# Side-chain replacements in a minibinder against single-stranded DNA-binding protein

The target was the single-stranded DNA-binding protein of Enterobacteriaceae, which coats exposed DNA during replication. The site lay mainly on its β-strands, where aromatic and aliphatic side chains sat among charged ones.

Target sequence: MAKGINRVTLVGYLGQEPKIFREAEIAVAKLSLATSEEWTDKLTGEEKKQTEWHHVTLFGKLADVAEKFLHTGSLIFVEGQLQTHRWKDQSDIERYTTEIVVKHGGTMQMLGQATGTQSELLASSPIDFDEDA

Starting binder, 70 residues: GARELRALVRAFDRNPDDRRLFARVIRLLRELLREAERRGDPAYDEYEDLVYRIMRDGFYVFYERREARQ

Backbone model:
Amino acid sequence: MAKGINRVTLVGYLGQEPKIFREAEIAVAKLSLATSEEWTDKLTGEEKKQTEWHHVTLFGKLADVAEKFLHTGSLIFVEGQLQTHRWKDQSDIERYTTEIVVKHGGTMQMLGQATGTQSELLASSPIDFDEDA
Amino acid sequence: GARELRALVRAFDRNPDDRRLFARVIRLLRELLREAERRGDPAYDEYEDLVYRIMRDGFYVFYERREARQ
Repeated sequence: MAKGINRVTLVGYLGQEPKIFREAEIAVAKLSLATSEEWTDKLTGEEKKQTEWHHVTLFGKLADVAEKFLHTGSLIFVEGQLQTHRWKDQSDIERYTTEIVVKHGGTMQMLGQATGTQSELLASSPIDFDEDA
Repeated sequence: GARELRALVRAFDRNPDDRRLFARVIRLLRELLREAERRGDPAYDEYEDLVYRIMRDGFYVFYERREARQ
């Protein structure tokens, strides 16, 4: 009995190099993906940005693609599902992680490619990325 | 087979820090997935969900923690 829709689509920039983990030829890639909104404050004329960071998990062939072709600053489209899982760290502290998981029925696509230039504006800053200027 | 898989998964769940056990579980799942895909076996979805869960657990234990497991 299935109820509701659990589907997330995002277009955004990678904030760091993909983290790749492999065992027995099965690959997992974890991505940190930034999406931003920009607007002009109509009272001050000041430009404003708001950035949200998303955890994206890829499996199998898409993880292979991420390892080979994705880098900090890559622009991608993803379609997947929200999944929250609980785990305990080595100090027995309960932790919760919400991810966008790309499984069967989902996708990841590279959008445009920077040749010779990559954005390094990550961590605590919004990404201001120009494709090949 | 499936009986061996269940035993290994239970053993891994009781001792998730065991890198060799983790590798054995994933290797068996890979083989079962390939077989299930070739045959069109509906168990494929079950094996795939197990792969996702166990690889996720291994990622946290063996990659993100980066403690005495290197």

Initially, binder helix 2 lay against target F21 and E23 through I26, while helix 3 extended across target F21, F59, H85 and W87. All structures and outcomes here were computational predictions, and none came from an assay. Each mutant was compared with its parent sequence, the best design up to that point.

## I26K and Y52N

This pair was predicted to destabilize the complex greatly. In the parent sequence, binder I26 (helix 2) rested on target E23 and I26, and binder Y52 (helix 3) on target F59 and K103. The mutant could not be placed reliably. Polar side chains may have spoiled either patch, but their effects were not separated.

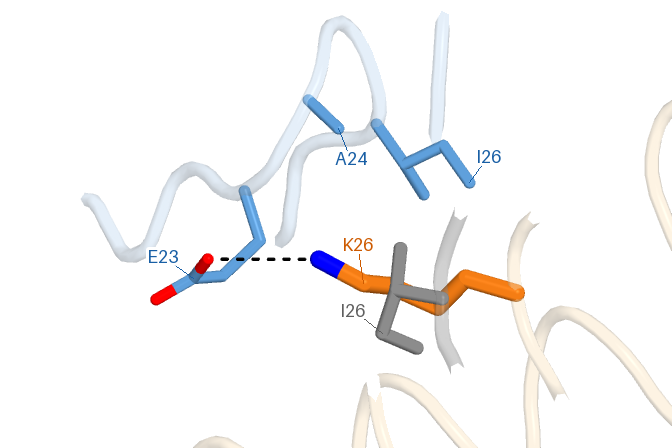
Binder I26K near target E23, A24 and I26, with the old side chain gray, the new one orange and target residues blue. Only one of the repeated predictions is pictured each time, with dashes for its possible hydrogen bonds; some don't hold up in repeat predictions, and the text doesn't count them.

## D17N, M55T, F59V and R65D

The mutant was far inferior by the score, and its binding position was uncertain. On helix 3, binder M55 had covered target F21 through E23, I26 and V28, while binder F59 had met target K19, F21 and K30. Shortening these side chains probably mattered more than replacing the binder's peripheral R65 or loop residue D17.

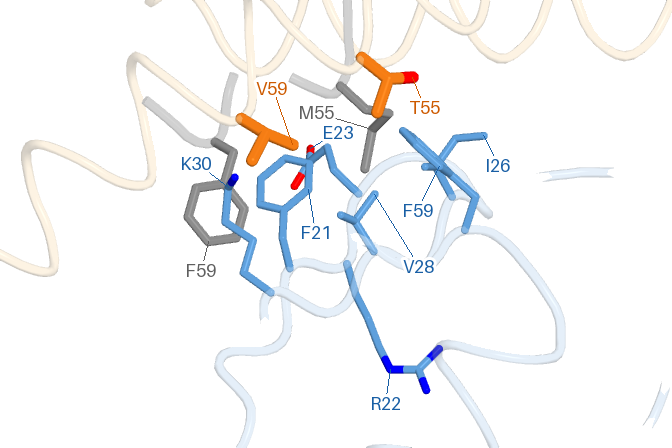
Binder M55T and F59V with target F21, I26, V28 and K30.

## A23H, I26Y, V51E and R69S

Together, these replacements were predicted to destabilize the complex severely. Binder H23 and Y26 both touched target I26, while binder position 51, now charged, left it for target H104. The binder shifted, and its F22 lost target F21 and E23. Extra bulk on helix 2 may have displaced it.

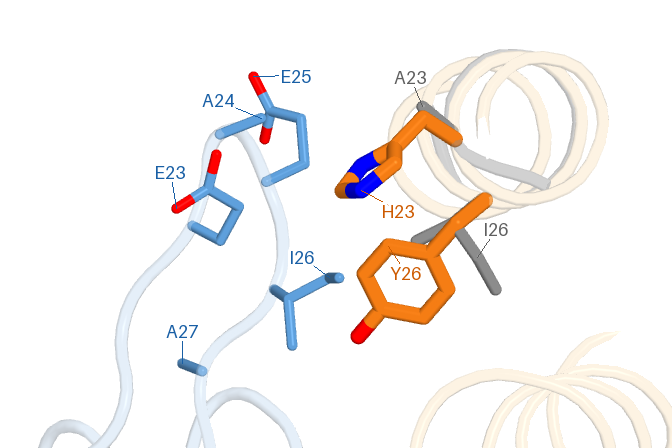
Binder I26Y and A23H near target E23, E25 and I26, with the old binder overlaid on the new pose.

## R19H and F22D

By the score, this helix 2 mutant was much inferior. Binder R19 had formed a salt bridge with target E23, and binder F22 had leaned on target F21 and E23. No dependable arrangement emerged, plausibly because aspartate removed a ring and brought negative charge near a glutamate.

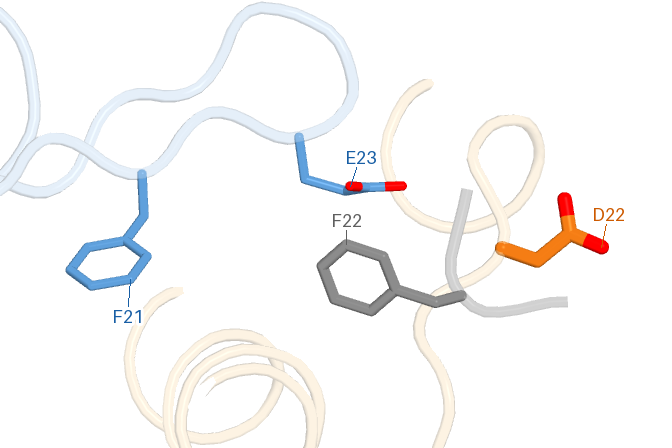
Binder F22D beside target F21 and E23.

## V51A and Y52F

These helix 3 replacements were predicted to stabilize the complex greatly, and both entered the parent sequence. Binder F52 kept target F59 and K103 and added T57 and V101, while the smaller binder A51 gave up target I26. Binder M55 also gained target A27 and F59. Removing the hydroxyl and trimming its neighbor may have seated the ring better, though neither change was tested alone.

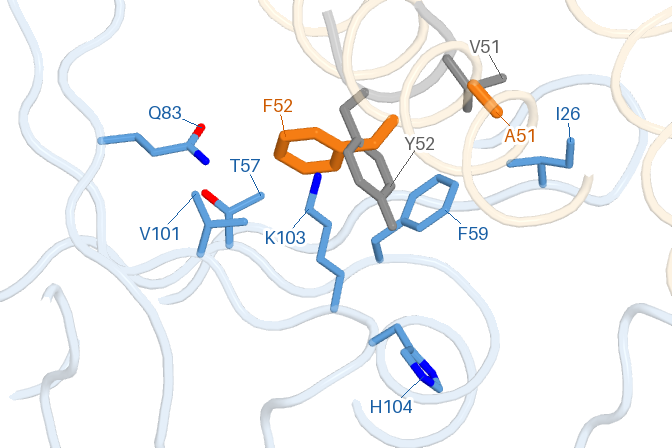
Binder Y52F and V51A among target I26, T57, F59 and V101.

## E48Y and R56Q

This mutant was superior by the score and became the parent sequence. On helix 3, binder Y48 reached beyond target F59 to K103 and H104. Binder Q56 hydrogen-bonded to target Q83 and E99, where arginine had used Q83 and H85. Broader packing or better polar pairing perhaps outweighed the lost salt bridge between binder R30 and target E25.

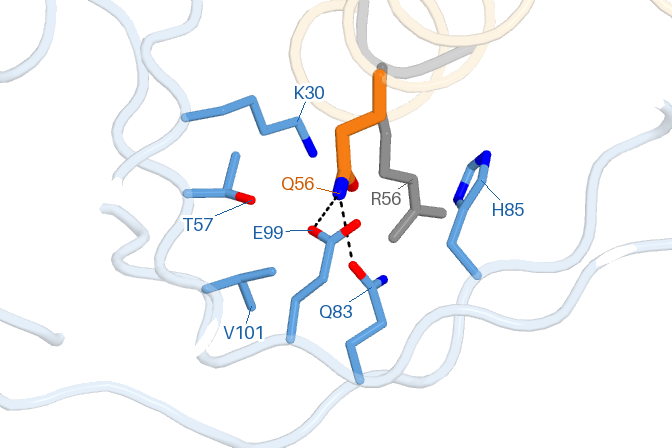
Binder R56Q with target Q83, H85 and E99.

## R30H, L33Y, Y48F and Y60K

The combination was predicted to destabilize the complex substantially. Binder F48 packed as tyrosine had, and binder H30 and Y33 lay against target I26. Binder Y60, however, had contacted target H85 and W87 and hydrogen-bonded to E99, whereas lysine only grazed target R86 and W87. That helix 3 loss seemed the likeliest cause.

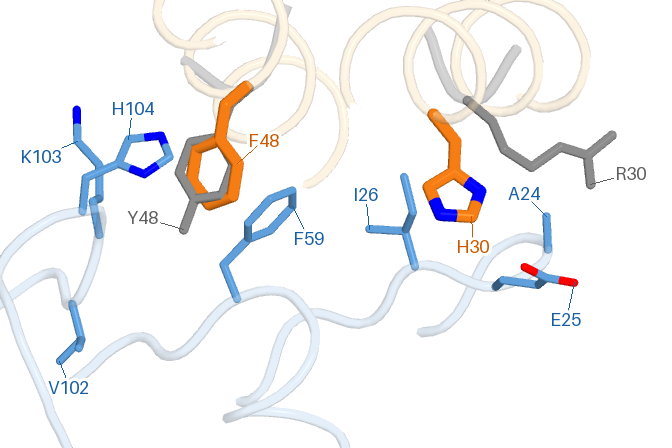
Binder Y48F and R30H with target E25, I26, F59 and H104.

## I26M, Y63E, E64L and E67Q

These replacements were predicted to stabilize the complex, and all were carried forward. Binder M26 kept isoleucine's partners. On helix 3, binder E63 retained target F21 but lost K19, which binder Q67 now brushed. Binder L64 gave up glutamate's salt bridge to target K19, kept W87 and added F129 and D130. Leucine's fit against aromatic rings may have contributed.

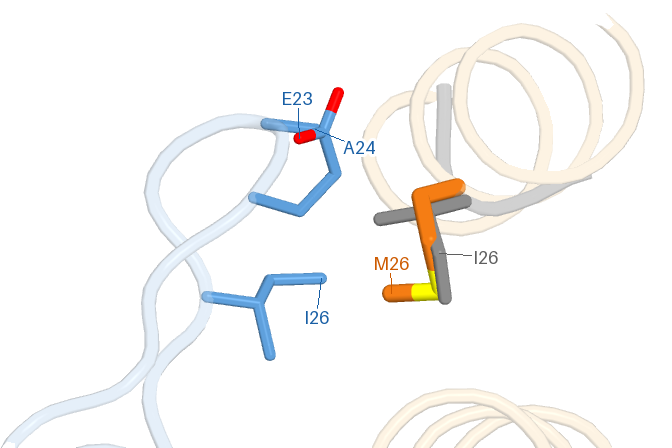
Binder I26M beside target E23, A24 and I26.

## F22S and L33M

This helix 2 pair proved far inferior by the score. Binder S22 hydrogen-bonded to target E23 but lacked phenylalanine's contact with target F21, and binder position 33 stayed marginal. New hydrogen bonds apparently could not make up for lost aromatic packing.

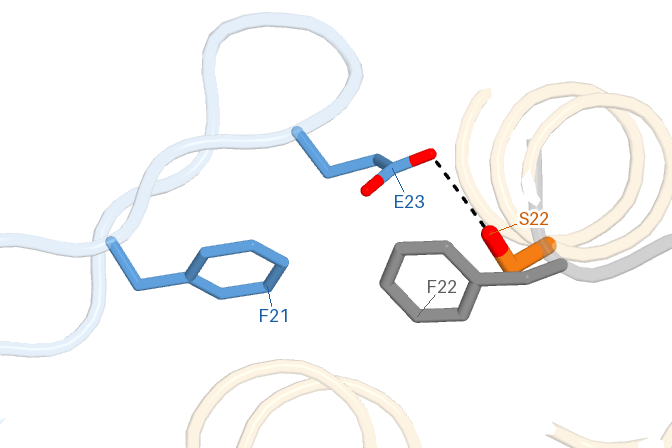
Binder F22S next to target F21 and E23.

## D45E and Y60N

The mutant was inferior by the score. On helix 3, binder E45 gained a hydrogen bond to target H104, but binder N60 kept only target W87, losing H85, T97 and E99. Binder L64 also lost target F129 and D130. Asparagine was probably too short to span the surface that tyrosine had covered.

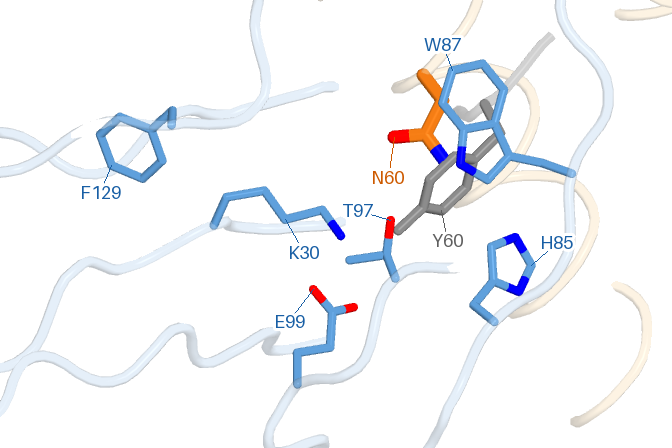
Binder Y60N among target H85, W87, T97 and E99.

## E37M and F59L

These replacements were predicted to destabilize the complex strongly. Binder E37, on helix 2, had hardly engaged the target. Binder L59 kept target F21 and K30 but lost K19 and F129, and binder F22 and M55 both let go of target F21. The ring at binder position 59 may therefore have supported the whole cluster.

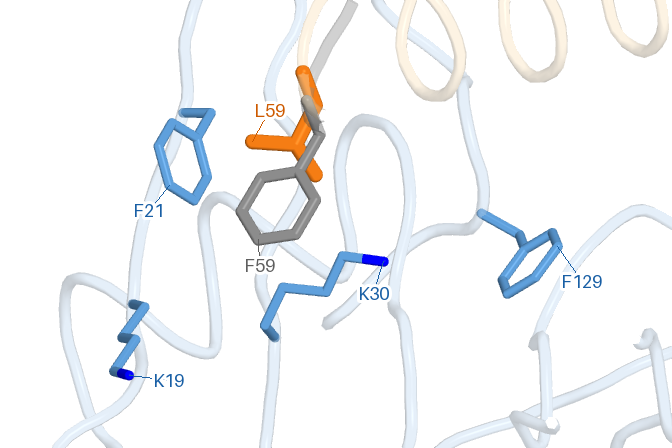
Binder F59L with target K19, F21, K30 and F129.

## G58M and E63W

This helix 3 mutant was greatly inferior by the score and had no trustworthy placement. Binder G58 had skimmed target F21, and binder E63 had rested against it. Larger side chains may have overcrowded that ring.

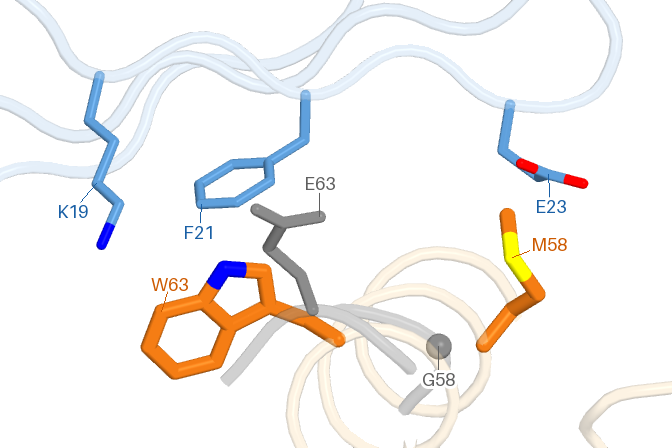
Binder E63W and G58M near target K19, F21 and E23.

## A23G, F52W, F59R and R65H

This set was predicted to destabilize the complex severely, leaving the geometry unresolved. Tryptophan may have been too large for binder F52's place by target T57 and V101, and arginine at binder position 59 may have been repelled by target K19 and K30. Glycine could also have weakened helix 2.

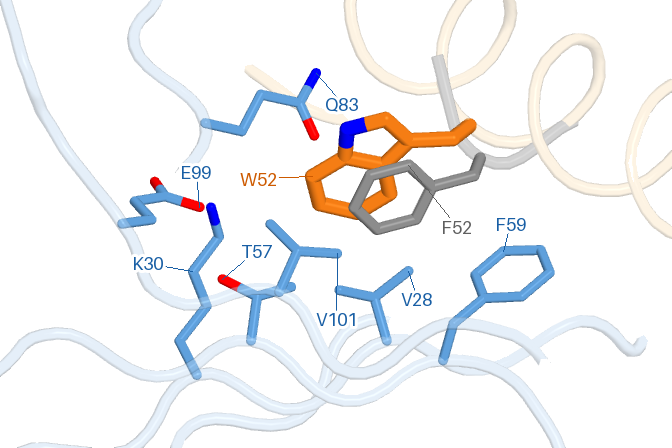
Binder F52W with target T57, F59 and V101.

## F22V and Q56I

By the score, this pair was far inferior. Binder V22 reached target E23 but not F21. Binder I56 settled against target V28 and H85, but could not form glutamine's hydrogen bonds, by then with target K30 and E99. Either loss could have been responsible.

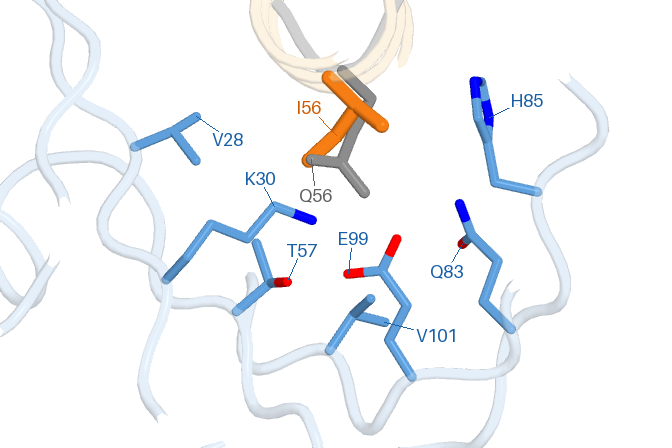
Binder Q56I among target V28, K30, H85 and E99.

## Y48S and R65N

This helix 3 mutant was about equivalent by the score, so the parent sequence was retained. Binder S48 lost target K103 and H104 and scarcely reached target F59. Binder N65 hydrogen-bonded to the backbone of target K88 and Q90, where arginine had lain against D89 and Q90. The effects may have cancelled, or both may have been small.

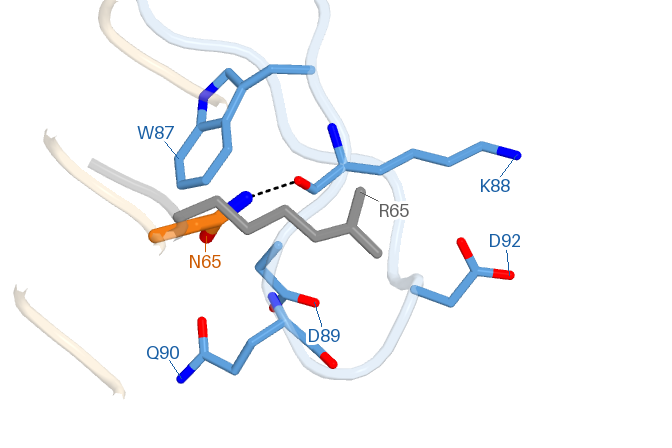
Binder R65N near target K88, D89 and Q90.

## F52M and R65M

These helix 3 replacements were predicted to destabilize the complex greatly. The binder sat differently: its M52 kept target F59 but traded T57, V101 and K103 for I26 and G60, and its M65 made no lasting contact. Flexible methionine perhaps located the helix less well than a ring.

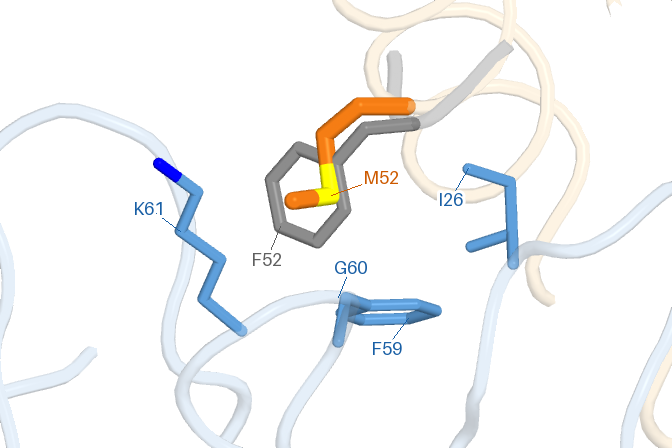
Binder F52M near target I26, F59 and G60, with the old binder overlaid on the new pose.

## What the predictions favored

The best design carried I26M, E48Y, V51A, Y52F, R56Q, Y63E, E64L and E67Q, and was far superior to the start by the score.

Final sequence: GARELRALVRAFDRNPDDRRLFARVMRLLRELLREAERRGDPAYDEYYDLAFRIMQDGFYVFELRRQARQ

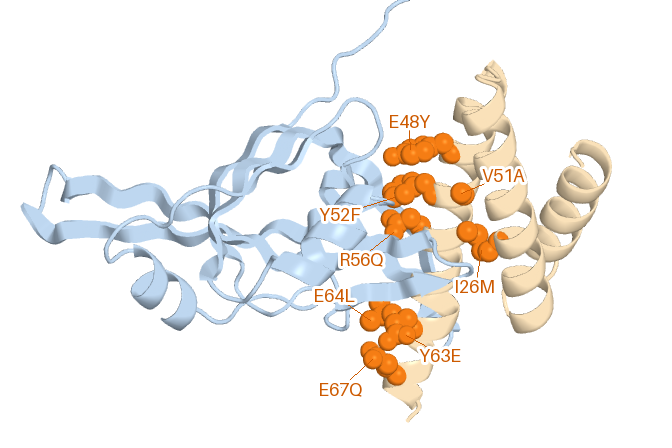
The final complex, with the target pale blue, the binder pale orange and side chains that differ from the start as orange spheres.

The predictions favored a nonpolar cluster of binder F22, M55 and F59 around target F21. They also favored binder F52, beside a small A51, against target T57, F59 and V101, and binder Y60 and L64 at target W87. Isoleucine or methionine suited binder position 26. Around this packing, the preferred design paired binder Q56 with target K30 and E99, binder arginines with target E23 and E25, and binder D49 with target K103.

The predictions disfavored mutants that removed the rings at binder positions 22, 52, 59 or 60, put lysine or tyrosine at 26, or enlarged 52 or 58. New hydrogen bonds generally did not offset the loss of those rings. Because every mutant combined replacements, each preference for a single position remained an inference.